# Changes to an antibody Fv against a Burkholderiales cytochrome c

Target, cytochrome c from Burkholderiales: MPRFRLRTVRWYGIVLGGGALLLPCAFAQAQTPDPAQLAEGKLLFQKQANPACATCHTLKDAGSTGAIGPNLDDTGPSKDDIRGVLHSGLGAMPQFDDHLSKDQIDALVNYVFWATHPH

Starting Fv, with heavy (HC) and light (LC) chains each numbered sequentially: VH: EVQLVQSGAEVKKPGSSVKVSCKASGYTSRIHDDSWVRQAPGQGLEWMGVINPLFRFTNYAQKFQGRVTITADESTSTAYMELSSLRSEDTAVYYCAREVGGDGGSKIYWGQGTLVTVSS VL: NFMLTQPHSVSESPGKTVTISCTRSSGSIGDNPVQWYQQRPGSAPTTVIYENNKRMSGVPDRFSGSIDSSSNSASLTISGLKTEDEADYYCQSHGPDFTSWVFGGGTKLTVL

Predicted complex (target, then binder):
């Protein structure tokens, strides 16, 4: 379903009580990524990015054992850093946003971030 | 646009250590790695090792494994190379070289070099 | 690791064209991006070409880089030679682990 995003979890802060705290707390959905987007990012990592990330990188969640590039399990990079290296490349790591769509890049960023951090 | 400025020349005795710094200034990016390269008098360029602080890895040429340590301090935009158990054959100019990811590909910038003379 | 082999020296007259070769001993020259560095006597290297054929900012368009899979080599071509082009030139690529570097032996260019 390409145009509809499913969110599996929304985190709400609800303030119960009288007086000055009647405002509902609406929290952004950024803390729990869309499962469909994670699945898309994982598939891109494993197979569909050109070249496939798994060919060069170890990432335990993806089941990849590539040792040409850094083992990503050891890294813990921010989303901005992941997006930065996908945009610019570095050395033998190519640029990816010249041939992947914005949605594909977003899916990769969110998947790699999720897979390299506690969840 | 990126400038790499290295620490000054050093004269060292055999058996001692040297630590060379390389400070980056101007426009740069977190998406980089820093290599260290040396050049003995009248010789070619010899790669010693690399650090990537974003992904937290180092890789050293086999020849220097056990004697070289490359570190980075991102708060000061400075990389360091330390070479221990110096011998006269380590007399060389030591360069830092930064490979920076960016639009249009990965560009490499060089420091000015640091002469290390090892003599008794 | 593989080796990159360059001629020890080349020479050519001002206004002419010279090509400096960089031959890879094993694996494909196209597997790893090739850089070219210029080093004048007493100076640090500077990057002329990166990623096979891209010029660094400020490098004249008379400098060009190329890859030839049939000879398994990279080339630096300098047309319209000037006396200021006299320098040592090094090729370099990433090693098989993509984090190490491999240098060619260097080529002294003399402009007669």
């Amino acid at each position: 379903m390409p145009r509809f995003r499913l969110r599996t979890v929304r985190w709400y802060g609800i303030v119960l009580g009288g007086g000055a705290l009647l405002l509902p707390c609406a929290f952004a959905q950024a803390q729990t990524p869309d499962p469909a987007q994670l699945a898309e990012g994982k598939l891109l990592f494993q197979k569909q990015a050109n070249p496939a990330c798994a060919t060069c990188h170890t990432l335990k969640d993806a089941g990849s054992t590539g040792a040409i590039g850094p083992n990503l399990d050891d890294t813990g990079p921010s989303k901005d850093d992941i997006r930065g290296v996908l945009h610019s490349g570095l050395g033998a790591m190519p640029q990816f946003d010249d041939h992947l769509s914005k949605d594909q890049i977003d899916a990769l960023v969110n998947y790699v971030f999720w897979a390299t951090h506690p969840h | 646009e990126v400038q790499l400025v290295q620490s000054g020349a050093e004269v060292k005795k055999p058996g001692s250590s040297v630590k060379v710094s390389c400070k980056a200034s101007g426009y740069t990016s977190r998406i980089h790695d820093d290599s260290w390269v040396r050049q003995a008098p009248g010789q070619g360029l010899e790669w010693m090792g690399v650090i990537n602080p974003l992904f937290r890895f180092t890789n050293y040429a086999q020849k220097f494994q056990g004697r070289v340590t490359i570190t980075a301090d991102e708060s000061t935009s400075t990389a360091y190379m330390e070479l221990s158990s110096l011998r006269s054959e380590d007399t060389a100019v030591y360069y830092c070289a930064r490979e920076v990811g960016g639009d249009g590909g990965s560009k490499i910038y060089w420091g000015q070099g640091t002469l290390v003379t090892v003599s008794s | 690791n593989f080796m990159l082999t360059q001629p020890h020296s080349v020479s050519e007259s001002p206004g002419k064209t010279v090509t400096i070769s960089c031959t890879r001993s094993s694996g494909s020259i196209g597997d790893n991006p090739v850089q070219w560095y210029q080093q004048r006597p007493g100076s640090a290297p500077t990057t002329v070409i990166y990623e096979n054929n891209k010029r660094m900012s400020g490098v004249p368009d008379r400098f060009s880089g190329s890859i030839d899979s049939s000879s398994n080599s990279a080339s630096l071509t300098i047309s319209g030679l000037k006396t200021e082009d006299e320098a040592d030139y090094y090729c370099q690529s990433h090693g098989p682990d993509f984090t190490s570097w491999v240098f060619g032996g260097g080529t002294k260019l003399t402009v007669l």

All structures and effects came from computing and comparing predicted complexes, and none was measured.

## HC D33I

Given HC D33I, the design was expected to fall far short of the starting Fv in binding the target. HC Asp33, in CDR-H1, had only grazed target Leu90, yet with isoleucine the complex could not be modelled reliably. So faint a contact did not explain the loss, which may have reflected a role for the aspartate in shaping the loop.

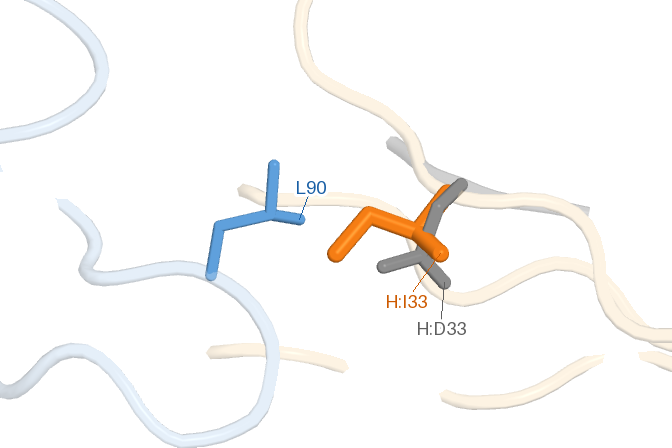
HC D33I beside target Leu90, with the old side chain in gray, the new one in orange and the target residue in blue. The close-ups each come from a single predicted structure, whose polar contacts are dashed; a bond that most other predictions lack is treated as absent in the text.

## HC D33I and HC G105T

With HC D33I and HC G105T together, predicted binding was greatly weakened relative to the starting Fv. HC Gly105, in CDR-H3, had made no consistent target contact, and the design again lacked a dependable binding orientation. The threonine thus failed to offset the isoleucine, and its own effect could not be judged.

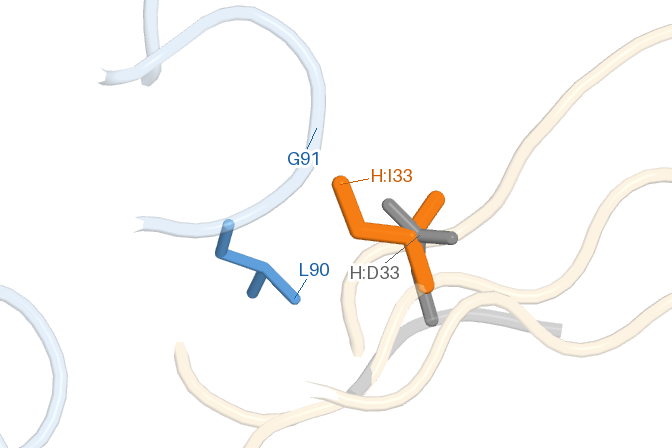
HC D33I with target Leu90 and Gly91.

## HC F55L

Applied to the starting Fv, HC F55L was predicted to be highly detrimental to binding. HC Phe55, in CDR-H2, had rested against target Thr75, Pro77 and Val85, whereas the leucine design had no well-defined placement. Leucine is also hydrophobic, so this surface probably needed the size or flat shape of the ring.

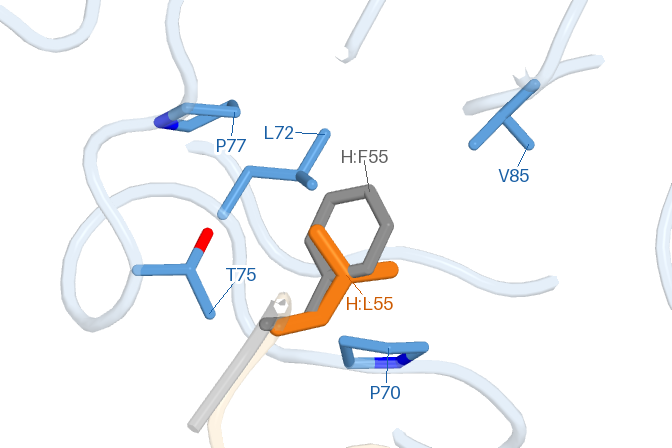
HC F55L among target Pro70, Leu72, Thr75, Pro77 and Val85.

## LC F98L

For LC F98L, the computed verdict was roughly neutral, and the starting Fv was retained. LC Phe98, in CDR-L3, had packed against target Ile68 and Ala92, and leucine reached the same residues. An aliphatic side chain apparently covered this nonpolar patch about as well as an aromatic one.

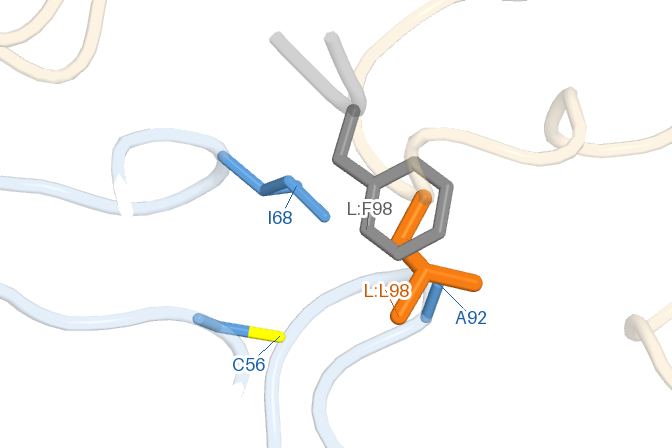
LC F98L with target Cys56, Ile68 and Ala92.

## LC H94I

With LC H94I, the design was expected to bind less well than the starting Fv. LC His94, in CDR-L3, had lain against target Gly91, and after the change no reliable arrangement of the complex emerged. Glycine leaves the backbone exposed, and a flat, polar imidazole may have suited that surface better than a branched hydrocarbon.

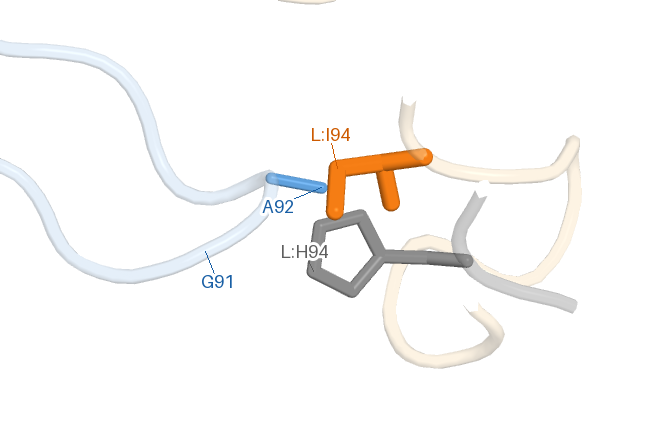
LC H94I beside target Gly91 and Ala92.

## LC T99N

LC T99N improved predicted binding relative to the starting Fv and was carried forward. LC Thr99, in CDR-L3, had had no lasting contact, whereas LC Asn99 formed a main-chain hydrogen bond with the backbone of target Ile68. Neighbouring LC Phe98 gained the same kind of bond to target Ile68 while giving up its packing there and on target Ala92. Since the new bonds joined backbone atoms, removing the β-branched threonine probably let the loop align with the target chain.

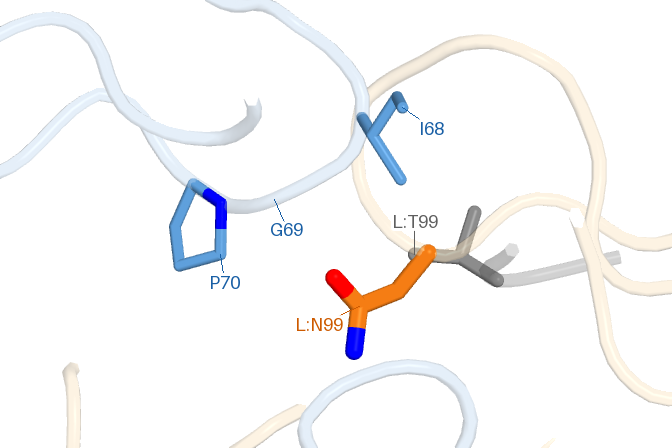
LC T99N with target Ile68, Gly69 and Pro70.

## HC G105T

Applied to the best design so far, HC G105T was predicted to impair binding. HC Gly105 had not engaged the target steadily. The threonine brushed target Ser88, and the backbone of HC Gly102 gained a hydrogen bond to that residue. These added contacts did not account for the decline; CDR-H3 may have relied on the conformational freedom of glycine.

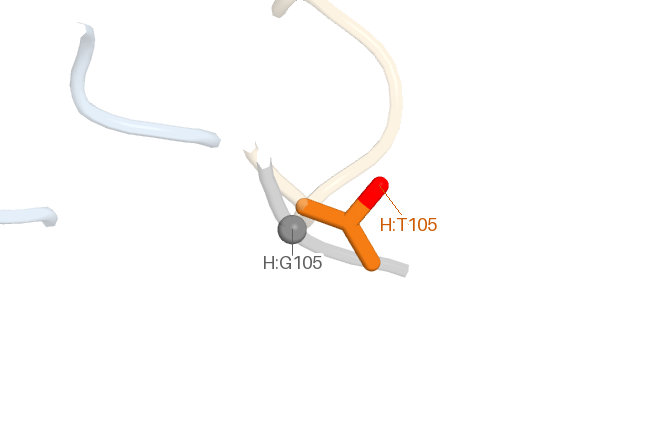
HC G105T, with the old binder laid onto the new pose and no target residue near enough to draw.

## LC H94Y and LC F98G

For LC H94Y with LC F98G, the verdict was a predicted loss against the best design so far. LC Tyr94 preserved the histidine's packing on target Gly91 and Ala92. LC Phe98 had been hydrogen bonded, backbone to backbone, with target Ala67 and Ile68, but the glycine only skimmed target Ile68 and Ala92. A more flexible loop could explain the missing bonds, although neither change was isolated.

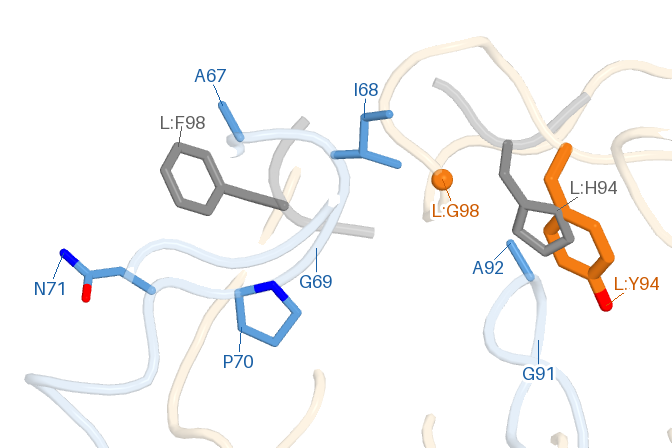
LC H94Y and LC F98G with target Ala67 to Asn71, Gly91 and Ala92.

## HC F55Y and HC G102N

Given HC F55Y and HC G102N, binding was expected to fall short of the best design so far. HC Phe55 had contacted target Thr75, Pro77, Asp81 and Val85, while the tyrosine sat against target Pro70 and Thr75. In CDR-H3, HC Asn102 kept the glycine's marginal contact with target Ser88 and Gln95, and the HC Asp103 backbone gained a hydrogen bond to the latter. The hydroxyl may have displaced the ring from a largely nonpolar site, but a cost from the asparagine could not be excluded.

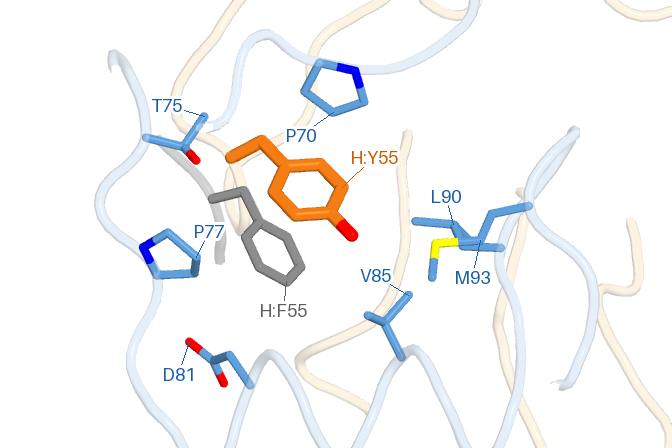
HC F55Y amid target residues including Pro70, Thr75, Pro77, Asp81 and Val85.

## HC F55R and LC P96Y

HC F55R with LC P96Y sharply weakened predicted binding relative to the best design so far. HC Phe55 had been well packed, and LC Pro96, in CDR-L3, had lightly touched target Ala67 and Ile68. The new design could not be placed on the target with confidence. A charged arginine plausibly fitted the phenylalanine's site poorly despite nearby target Asp81, though the tyrosine's share was unresolved.

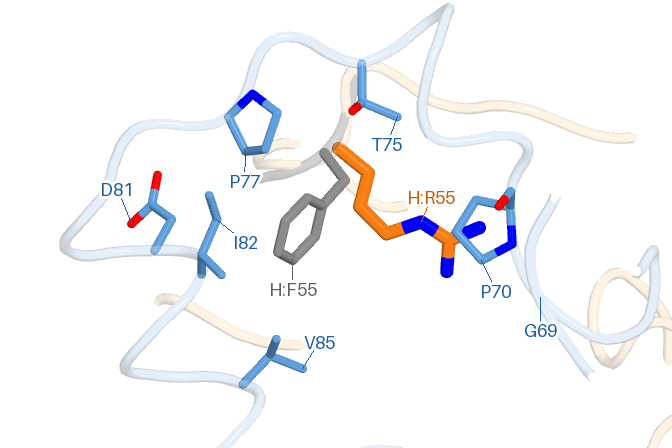
HC F55R, laid onto the earlier design's pose, with target residues including Thr75, Pro77, Asp81 and Val85.

## LC P96Y and LC N99K

Applied together to the best design so far, LC P96Y and LC N99K were predicted to be very harmful to binding. LC Tyr96 scarcely reached target Ile68, and LC Lys99 lost the asparagine's backbone bond to it, merely grazing target Pro70. LC Phe98 also lost its bond to target Ile68 and returned to packing on it and on target Ala92, against which LC His94 no longer packed. This resembled a reversal of the T99N arrangement, but either change could have contributed.

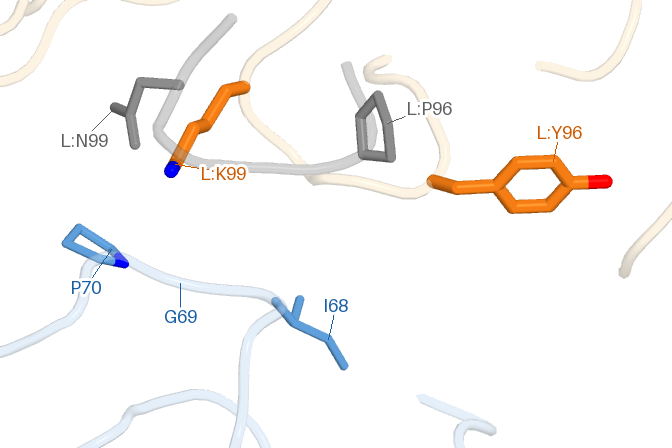
LC N99K and LC P96Y with target Ile68, Gly69 and Pro70.

## HC R30L and HC D33E

For HC R30L with HC D33E, both in CDR-H1, the computed verdict was a large loss against the best design so far. HC Arg30 had formed a salt bridge with target Asp81, and HC Asp33 had brushed target Leu90; afterwards, no trustworthy complex was obtained. Leucine cannot form that ion pair, and the longer glutamate may have disturbed the loop, so either was a possible cause.

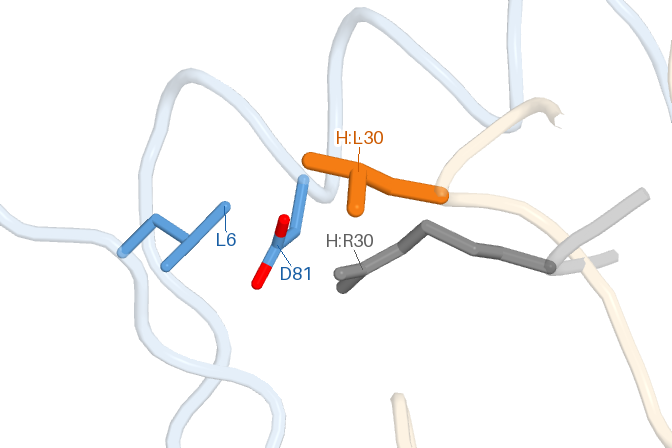
HC R30L with target Leu6 and Asp81.

## LC N32M

Given LC N32M, the design was expected to surpass the best design so far in binding, and the change was kept alongside LC T99N. LC Asn32, in CDR-L1, had made only glancing contact with target Ile68, whereas methionine packed against it. A longer, flexible, nonpolar side chain was probably a better partner for isoleucine than a short amide.

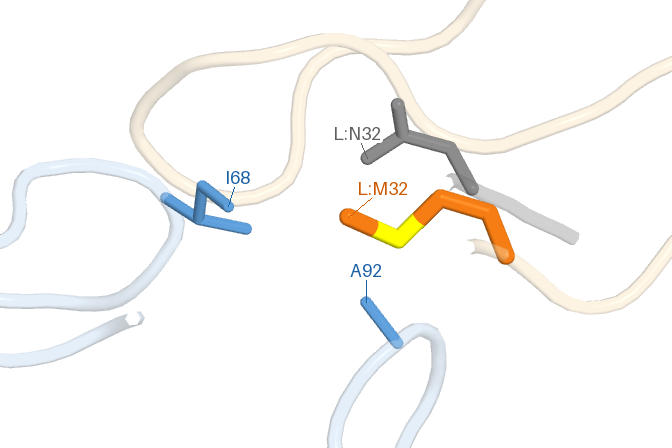
LC N32M beside target Ile68 and Ala92.

## HC G102S and LC P96F

HC G102S with LC P96F improved predicted binding relative to the best design so far, and both were carried forward. LC Phe96 packed against target Ile68, which the proline had hardly touched. HC Ser102, like the glycine, stayed at the fringe of target Ser88 and Gln95, and HC Arg30 gained packing on target Asp81. Further burial of target Ile68 was a plausible explanation, but neither change was tested alone.

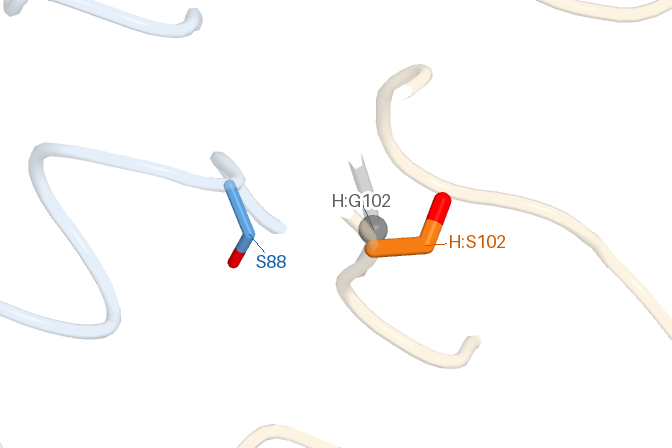
HC G102S beside target Ser88.

## LC H94I on the updated design

Applied to the best design so far, LC H94I was predicted to be strongly detrimental to binding. Isoleucine retained the histidine's contacts with target Gly91 and Ala92, but the surrounding interface shifted. Hydrogen bonds from HC Ser106 to the target Gly91 backbone and from the HC Asp103 backbone to target Gln95 disappeared, as did LC Met32 packing on target Ile68. HC Glu99 instead bonded to target Gly91 and packed on target Leu90, while LC Phe98 packed on target Ile68. The histidine therefore seemed to help position neighbouring loops.

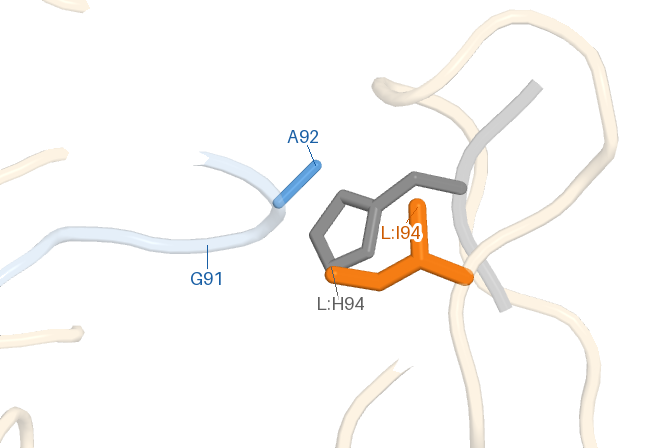
LC H94I with target Gly91 and Ala92.

## HC G104A

For HC G104A, the verdict on predicted binding was approximately neutral, and the best design so far was retained. Glycine and alanine alike only skimmed target Gln95 from this CDR-H3 position. The added methyl group was apparently accommodated without finding a useful surface.

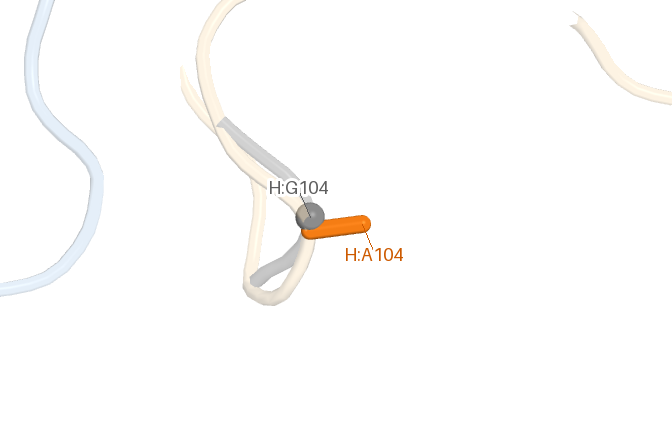
HC G104A, with no target residue close enough to be shown.

## HC D33P

With HC D33P, the design was expected to bind far less well than the best design so far. HC Asp33 by then packed against target Leu90, and the proline design yielded no settled binding mode. Proline restricts the backbone and lacks both an amide hydrogen and the carboxylate. Together with HC D33I, this suggested that the aspartate supported the conformation of CDR-H1.

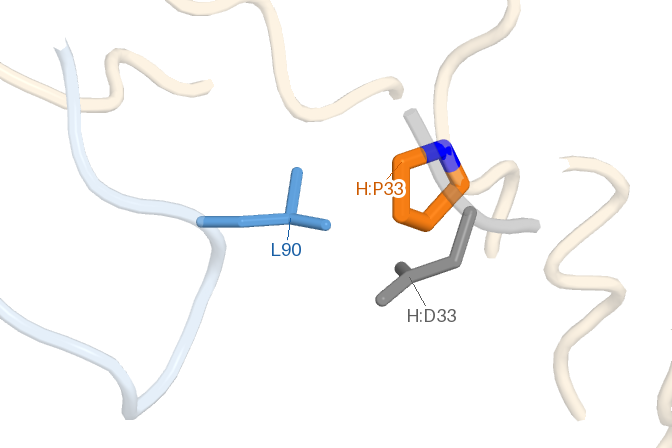
HC D33P beside target Leu90.

## The design with HC G102S, LC N32M, LC P96F and LC T99N

The best design overall combined these changes, had a confidently modelled interface and was predicted to bind far better than the starting Fv.

Final sequence: VH: EVQLVQSGAEVKKPGSSVKVSCKASGYTSRIHDDSWVRQAPGQGLEWMGVINPLFRFTNYAQKFQGRVTITADESTSTAYMELSSLRSEDTAVYYCAREVGSDGGSKIYWGQGTLVTVSS VL: NFMLTQPHSVSESPGKTVTISCTRSSGSIGDMPVQWYQQRPGSAPTTVIYENNKRMSGVPDRFSGSIDSSSNSASLTISGLKTEDEADYYCQSHGFDFNSWVFGGGTKLTVL

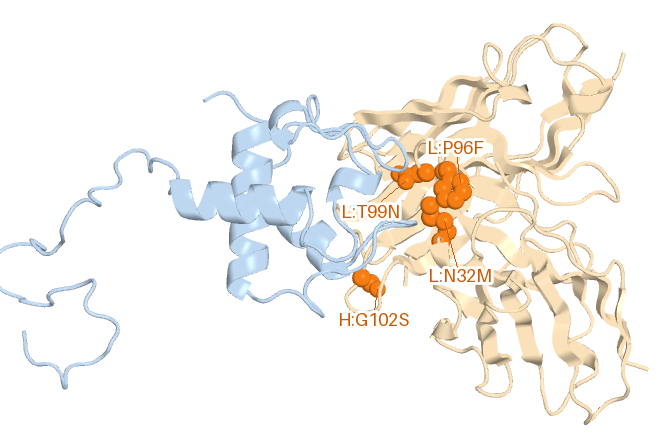
The whole final complex, with the target in pale blue, the binder in pale orange and side chains differing from the start as orange spheres.

## What the predictions favored

On the heavy chain, the predictions favored keeping HC Arg30 opposite target Asp81 and nonpolar side chains nearby: HC Ile31 on target Gly84, Val85 and Leu90, HC Leu54 on target Asp81, and HC Phe57 on target Pro70. None of these was varied alone. HC Phe55, finally set against target Pro70, Leu72, Thr75 and Pro77, appeared to need a plain aromatic ring. Around target Leu90 to Ala92, the favored residues were the short, acidic HC Asp33 and the flat, polar LC His94. HC Ser106 supplied a hydrogen bond to target Gly91, and HC Asp103 bonded to target His87 and Gln95.

Each predicted gain involved target Ile68. The favored arrangement paired its backbone with that of LC Phe98 and LC Asn99, and covered its side chain with hydrophobic LC Met32 and LC Phe96.

The predictions argued against isoleucine or proline at HC 33, leucine at HC 55, threonine at HC 105 and isoleucine at LC 94. Evidence against leucine at HC 30, glutamate at HC 33, tyrosine or arginine at HC 55, glycine at LC 98 and lysine at LC 99 was weaker, because these appeared only in paired changes.